The target is a bacterial glycerol-3-phosphate dehydrogenase C-terminal domain-containing protein: ASKYGSNVDELFNIAQTAQYHTSKLPLEIYVELIYGIQQEMVFKPTDFLVRRSGKLYFNIDDVLQYKDAVIDVLADMLQYSEGQKQAYTDEVNKAIDEAQSGNNQPAVKQ

The starting design is an 85-residue minibinder: MSLREIYEKLEREAFEFIDENADDMVRDYEIYRRLAESGSLSPEDIEELIEAAMNLSYYAGIFFAFVRALAILRRAIREEEAAAS

This is the structural model for those sequences.
């Protein structure tokens, strides 16, 4: 599919909501997150922050700096319950702990 | 001017672009979608559809050029910081 066509849909969403000012994310990260939600089935913060190999997608400093903002944007846009938000936050923190400990094992299932 | 200062300036320009054009973008998108989905278009409808499509292409071209430039700058900043550490 044309990336240009999906860019118009994404532009409309960004222009309509004005959330980009309050997201606390660098603009290009915000745009990438919105694209992931709309086009790549991003539902959980780890879908965006963690590669399928179980490794962090961003370097650890970016993850630490932006994880709360990513979680807040997803919670608002996808209408997380309080329980969902906490569970997904725990998943992110677990992935960070594993990356910082040098543990390359997949995250332990709940 | 540092890469971070250039990044911040470009990011402000991108935000200003969206802020200045948001209402027009939304209006043109709604026109485009409505007319593109119509089963019957007058000559006046066709002209309006083309104009909306041209405006949307203009907005998207500019905005996503900013986004691409910001992504390049962020990578460059990250690499510079890694080299300094």
């Amino acid at each position: 599919a044309s990336k240009y066509g999906s860019n118009v849909d994404e532009l409309f969403n960004i222009a309509q909501t004005a959330q980009y000012h309050t997201s606390k994310l660098p603009l290009e990260i915000y745009v990438e997150l919105i694209y992931g939600i709309q086009q790549e089935m991003v539902f959980k913060p780890t879908d965006f922050l963690v590669r399928r190999s179980g490794k962090l997608y961003f370097n650890i400093d970016d993850v630490l700096q932006y994880k709360d903002a990513v979680i807040d944007v997803l919670a608002d846009m996808l209408q997380y319950s309080e329980g969902q938000k906490q569970a997904y936050t725990d998943e992110v923190n677990k992935a960070i702990d594993e990356a910082q400990s040098g543990n390359n094992q997949p995250a332990v299932k709940q | 001017m540092s890469l971070r200062e250039i990044y911040e300036k470009l990011e402000r320009e991108a935000f200003e672009f969206i802020d200045e054009n948001a209402d027009d973008m939304v209006r043109d998108y709604e026109i485009y979608r409505r007319l593109a989905e119509s089963g019957s278009l007058s000559p006046e409808d066709i002209e309006e559809l083309i104009e909306a499509a041209m405006n949307l292409s203009y907005y998207a071209g500019i905005f996503f050029a900013f986004v691409r430039a910001l992504a390049i700058l962020r990578r460059a900043i990250r690499e510079e910081e890694a080299a300094a550490s």

The site is mostly helical. The binder's two helices cover the target's hydrophobic Val8, Leu11, Phe12, Ile14, Leu27 and Val31, bordered by its Tyr20 and His21 and its acidic Glu28, Glu32 and Asp62.

All structures and outcomes here are computed predictions, not measurements. Each variant makes two substitutions in the parent sequence, the best binder so far.

## Positions 19 and 30

Binder Asp19 hydrogen-bonds to target Tyr20 and His21, while binder Glu30 grazes target Phe12. Is changing aspartate 19 to proline and glutamate 30 to alanine neutral for binding?

No, it is predicted to be detrimental. No reliable complex emerges, but proline probably forfeits those bonds and strains the helix.

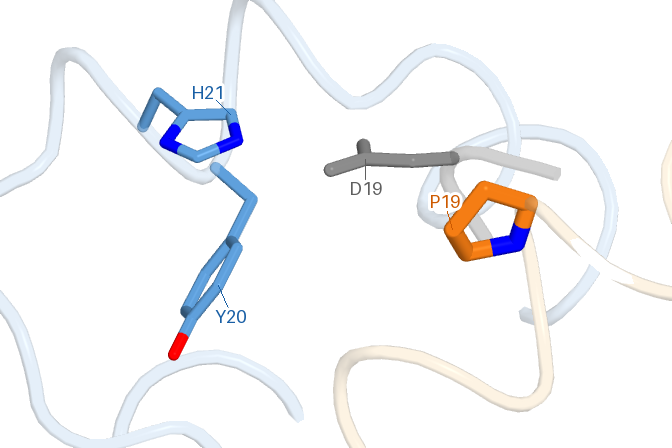
Aspartate 19 (gray) to proline (orange), with target Tyr20 and His21 (blue). Here and below, any dashes link polar atoms that lie close in one sampled model; the text follows the consensus of the predictions, so the two can differ.

## Positions 74 and 78

Binder Arg74 forms salt bridges with target Glu28 and Asp62, and binder Arg78 brushes target Asn59 and Asp62. What would you expect from arginine 74 to asparagine with arginine 78 to tyrosine?

Expect much weaker binding. The binder's placement is uncertain, but removing two positive charges beside an acidic patch is a plausible cause.

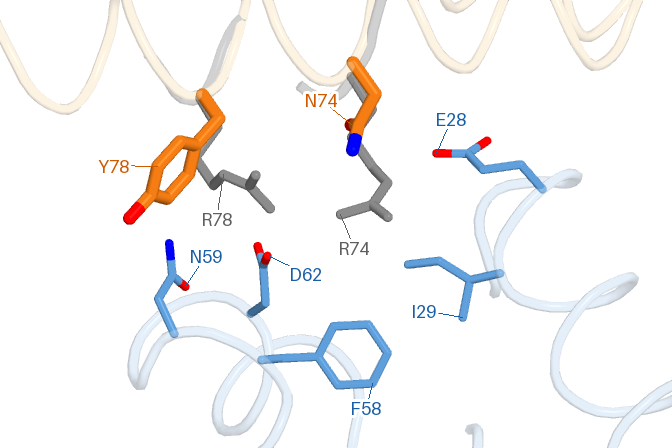
Arginine 74 to asparagine and arginine 78 to tyrosine, overlaid on the parent's pose near target Glu28, Asn59 and Asp62.

## Positions 19 and 63

Binder Asp19 bonds to the site's rim, while binder Phe63 nestles among target Leu11, Ile14, Leu27 and Val31. Does aspartate 19 to methionine with phenylalanine 63 to tryptophan affect binding?

It seems to: predicted binding weakens greatly, leaving no dependable structure. Methionine cannot replace aspartate's hydrogen bonds, and tryptophan may crowd the hydrophobic patch.

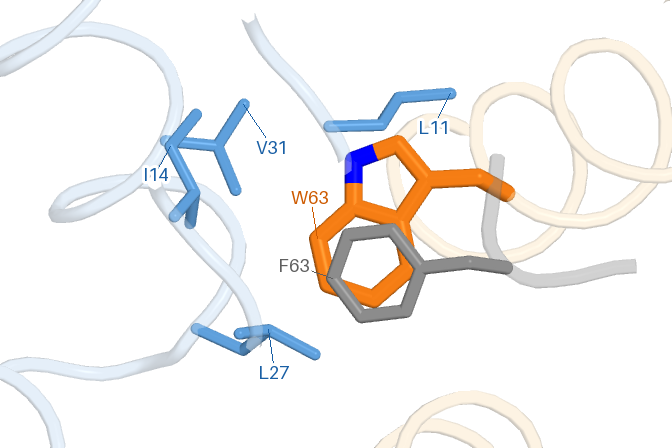
Phenylalanine 63 to tryptophan, with target Leu11, Ile14, Leu27 and Val31.

## Positions 14 and 19

Binder Ala14 just reaches target Leu27, and binder Asp19 holds target Tyr20 and His21. Is alanine 14 to tyrosine with aspartate 19 to serine a neutral change?

No, it is modelled as very detrimental. The contacts are unresolved, though tyrosine may be too bulky or serine too short.

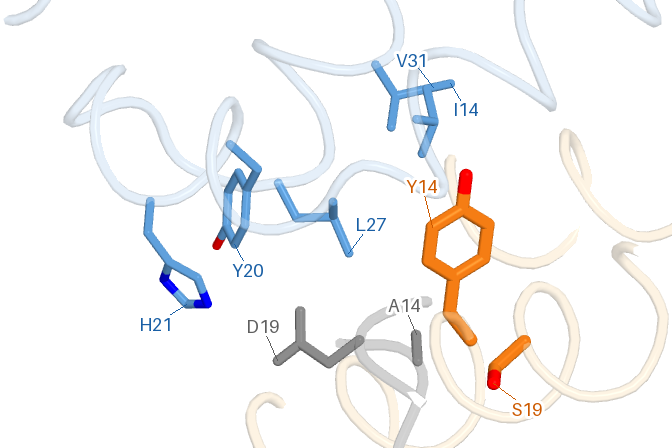
Alanine 14 to tyrosine and aspartate 19 to serine, with target Tyr20, His21 and Leu27.

## Positions 25 and 59

Binder Met25 rests against target Ala15 and Leu11, and binder Tyr59 skims that leucine. What should follow from methionine 25 to arginine with tyrosine 59 to phenylalanine?

Expect far weaker binding. No trustworthy placement is found, perhaps because arginine brings charge onto a nonpolar surface.

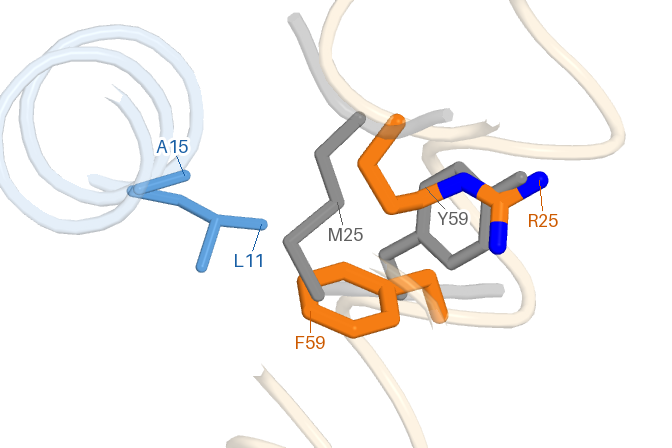
Methionine 25 to arginine and tyrosine 59 to phenylalanine, overlaid on the parent's pose near target Leu11 and Ala15.

## Positions 18 and 53

Binder Ile18 leans on target Tyr20, while binder Ala53 makes no lasting contact. Does isoleucine 18 to leucine with alanine 53 to glycine alter binding?

Apparently so: predicted binding improves, and this becomes the parent sequence. Leu18 reaches target Ile14 as well as Tyr20, although binder Arg74 loses its packing against target Glu28. Leucine's branching may fit better, but the glycine could also contribute.

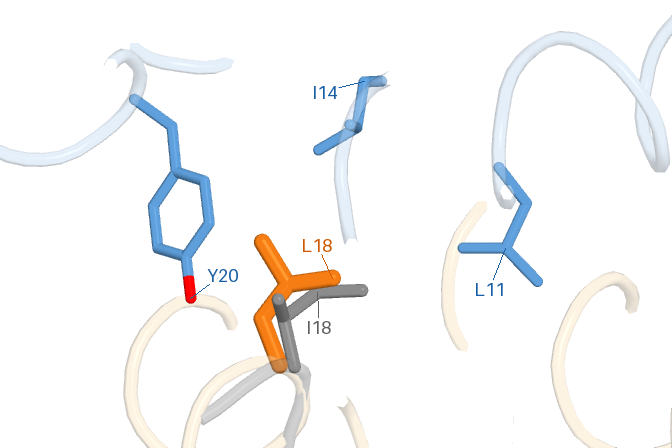
Isoleucine 18 to leucine, with target Leu11, Ile14 and Tyr20.

## Positions 19 and 64

Binder Asp19 still bonds to the rim, and binder Phe64 covers target Asn7, Glu10 and Val31. Is aspartate 19 to valine with phenylalanine 64 to glutamine neutral?

No, the predicted harm is large, and the complex is uncertain. Lost hydrogen bonds and lost aromatic packing could both be responsible.

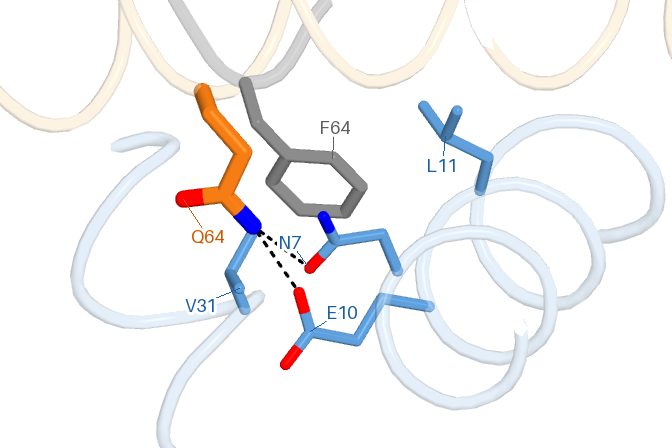
Phenylalanine 64 to glutamine, with target Asn7, Glu10, Leu11 and Val31.

## Positions 15 and 78

Binder Phe15 touches target Tyr20 and Leu27, while binder Arg78 engages target Tyr57 and Asp62. What would you expect from phenylalanine 15 to tyrosine with arginine 78 to lysine?

Expect roughly unchanged binding, so the parent sequence stays. Tyr15 keeps the same neighbours, and Lys78 loses target Tyr57 but retains the Asp62 salt bridge. Preserving ring and charge seems sufficient.

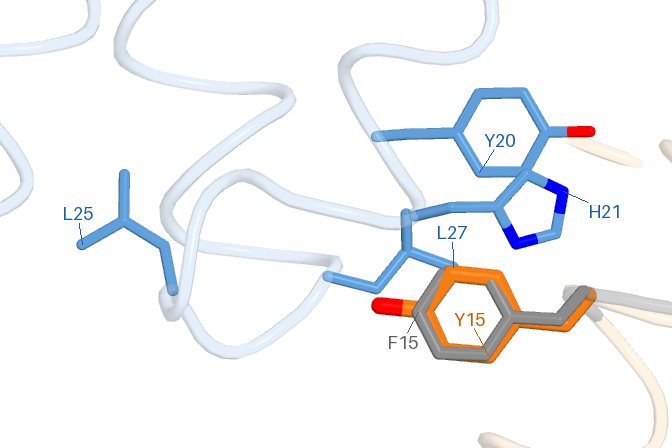
Phenylalanine 15 to tyrosine, with target Tyr20, His21, Leu25 and Leu27.

## Positions 55 and 71

Binder Asn55 has no regular target partner, and binder Ala71 scarcely meets target Glu28. Does asparagine 55 to arginine with alanine 71 to lysine affect binding?

It seems to: modelled binding improves, and both substitutions carry forward. Lys71 lies against target Glu28, binder Phe64 gains target Leu11, and Arg55 finds no steady partner. Added positive charge probably suits this acidic target.

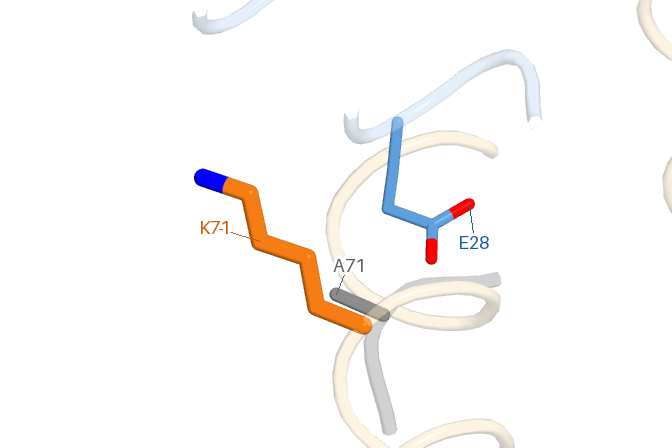
Alanine 71 to lysine, with target Glu28.

## Positions 18 and 19

Binder Leu18 contacts target Ile14 and Tyr20, next to binder Asp19 and its hydrogen bonds. Is leucine 18 to phenylalanine with aspartate 19 to asparagine neutral?

No, it is computed to be strongly detrimental, with no convincing bound arrangement. The ring may be too large, or aspartate's charge may matter.

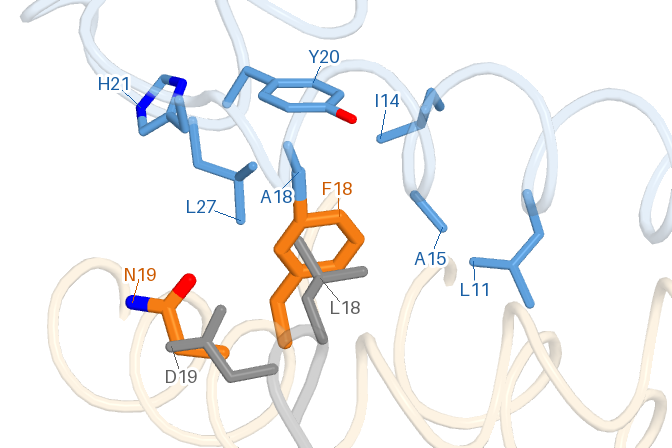
Leucine 18 to phenylalanine and aspartate 19 to asparagine, with target Ile14, Tyr20 and His21.

## Positions 22 and 49

Binder Ala22 lightly touches target Ala15 and Tyr20, while binder Leu49 lacks stable contacts. What should follow from alanine 22 to arginine with leucine 49 to tyrosine?

Expect stronger binding; both join the parent sequence. Arg22 hydrogen-bonds to the target backbone at Ala15 and Gln16 and lies along its Ala15, Thr17, Ala18 and Tyr20. Binder Lys71 gains a salt bridge to target Glu32. Since Tyr49 makes no lasting contact, arginine's reach is the likelier explanation.

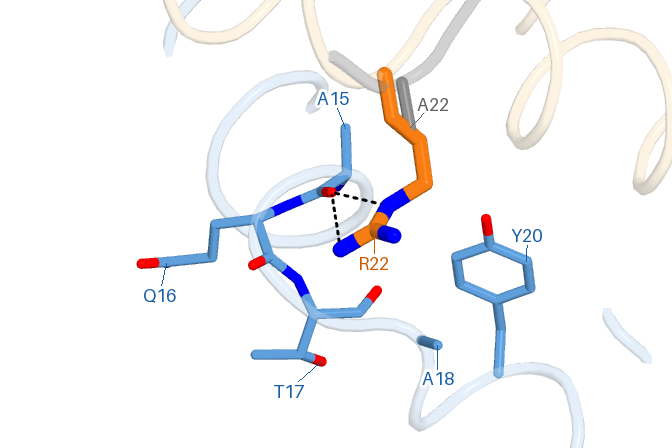
Alanine 22 to arginine, with target Ala15, Gln16, Thr17, Ala18 and Tyr20.

## Positions 64 and 85

Binder Phe64 now covers target Asn7, Glu10 and Leu11, while the binder's terminal Ser85 has no steady partner. Does phenylalanine 64 to methionine with serine 85 to tyrosine change binding?

It appears to: predicted binding weakens sharply. Met64 keeps only target Asn7, and Tyr85 adds no stable contact, suggesting that the broad ring at 64 matters.

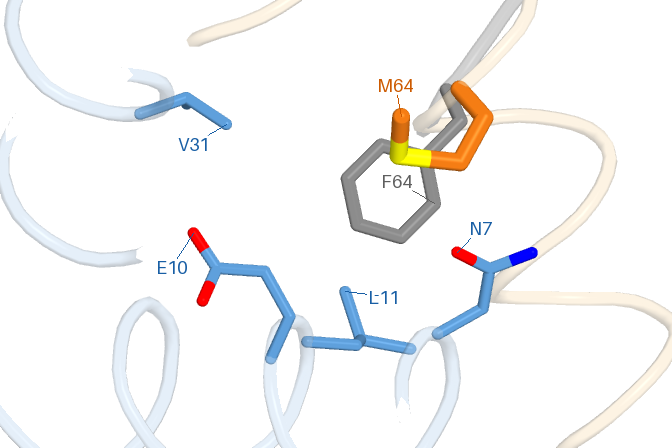
Phenylalanine 64 to methionine, with target Asn7, Glu10, Leu11 and Val31.

## Positions 22 and 71

Binder Arg22 grips the target backbone, and binder Lys71 pairs with target Glu32. Is arginine 22 to phenylalanine with lysine 71 to histidine neutral?

No, the prediction is unfavourable. Phe22 touches only target Ala15, and His71 offers target Glu32 a hydrogen bond instead of a salt bridge. Either loss could explain the decline.

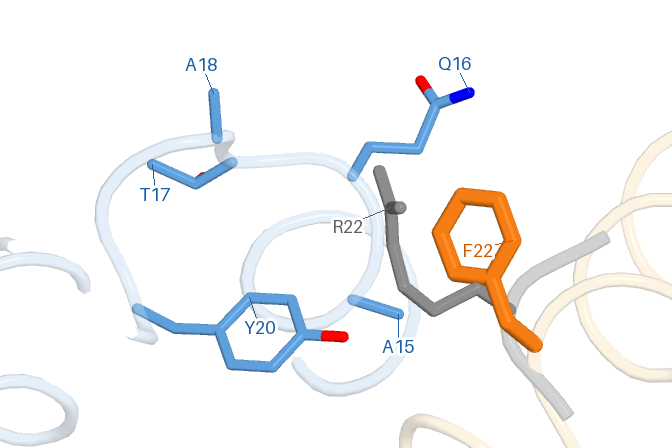
Arginine 22 to phenylalanine, with target Ala15, Gln16 and Tyr20.

## Positions 7 and 70

Binder Tyr7 grazes target Pro26, Leu27 and Glu28, and binder Leu70 presses against the latter two. What would you expect from tyrosine 7 to proline with leucine 70 to serine?

Expect weaker binding. Neither new residue holds the target, and binder Lys71 loses its salt bridge. Serine is probably too small and polar, and proline may disturb the helix.

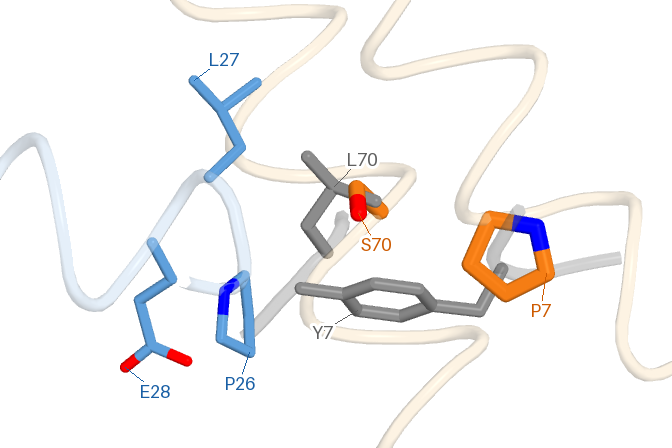
Leucine 70 to serine and tyrosine 7 to proline, with target Pro26, Leu27 and Glu28.

## Positions 59 and 71

Binder Tyr59 skims target Leu11, and binder Lys71 engages target Glu28 and Glu32. Does tyrosine 59 to phenylalanine with lysine 71 to arginine affect binding?

It doesn't appear to in the prediction, and neither is kept. Both preserve the old contacts. This tolerance of Phe59 suggests that replacing binder Met25 caused the earlier loss.

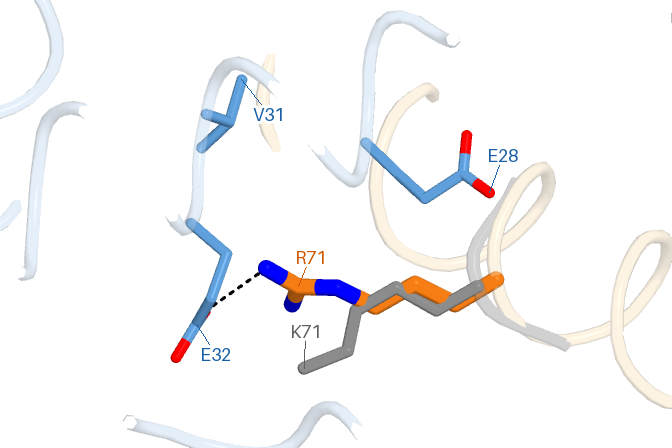
Lysine 71 to arginine, with target Glu28, Val31 and Glu32.

## Positions 15 and 64

Binder Phe15 meets target Tyr20, His21 and Leu27, while binder Phe64 covers target Asn7, Glu10 and Leu11. Is phenylalanine 15 to arginine with phenylalanine 64 to glycine neutral?

No, predicted binding weakens. Arg15 hydrogen-bonds to the target backbone at Tyr20 and Leu25, but Gly64 makes no consistent contact. The new bonds apparently cannot repay the lost packing.

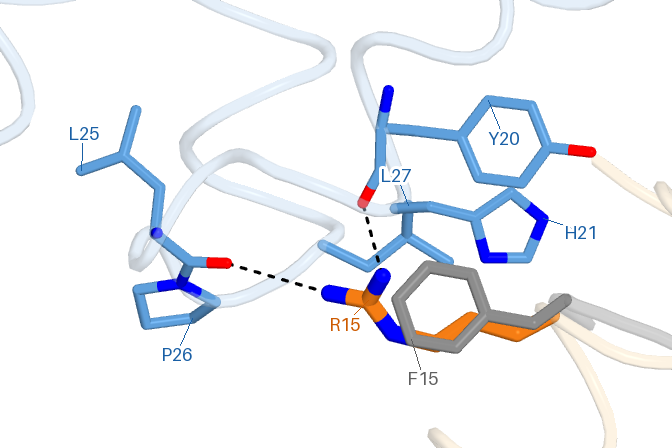
Phenylalanine 15 to arginine, with target Tyr20, His21, Leu25 and Leu27.

## What the predictions favour

The best design carries Leu18, Arg22, Tyr49, Gly53, Arg55 and Lys71, and is predicted to bind far better than the start: MSLREIYEKLEREAFEFLDENRDDMVRDYEIYRRLAESGSLSPEDIEEYIEAGMRLSYYAGIFFAFVRALKILRRAIREEEAAAS

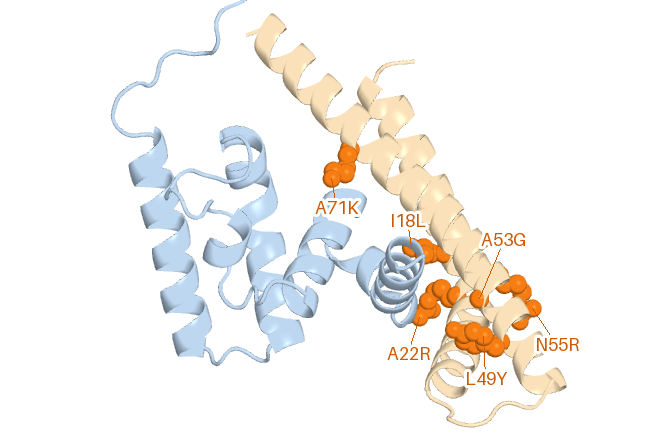
The final complex, with the target pale blue, the binder pale orange and substituted side chains as orange spheres.

Because substitutions come in pairs, individual preferences remain inferences. The predictions favour a hydrophobic binder face: Met25, Phe63 and Phe64 around target Leu11, with Leu70 and an aromatic ring at 15 against target Leu27. Near target Tyr20, they favour binder Leu18, a hydrogen-bonding Asp19 and an Arg22 that reaches the target backbone. Every variant replacing Asp19 fares worse.

Facing target Glu28, Glu32 and Asp62, they favour positive charges at binder positions 71, 74 and 78, with lysine or arginine apparently serving at 71 and 78. They argue against removing those charges, putting proline in the first helix, enlarging the central Phe63, or trading the hydrophobic contacts for small or polar side chains.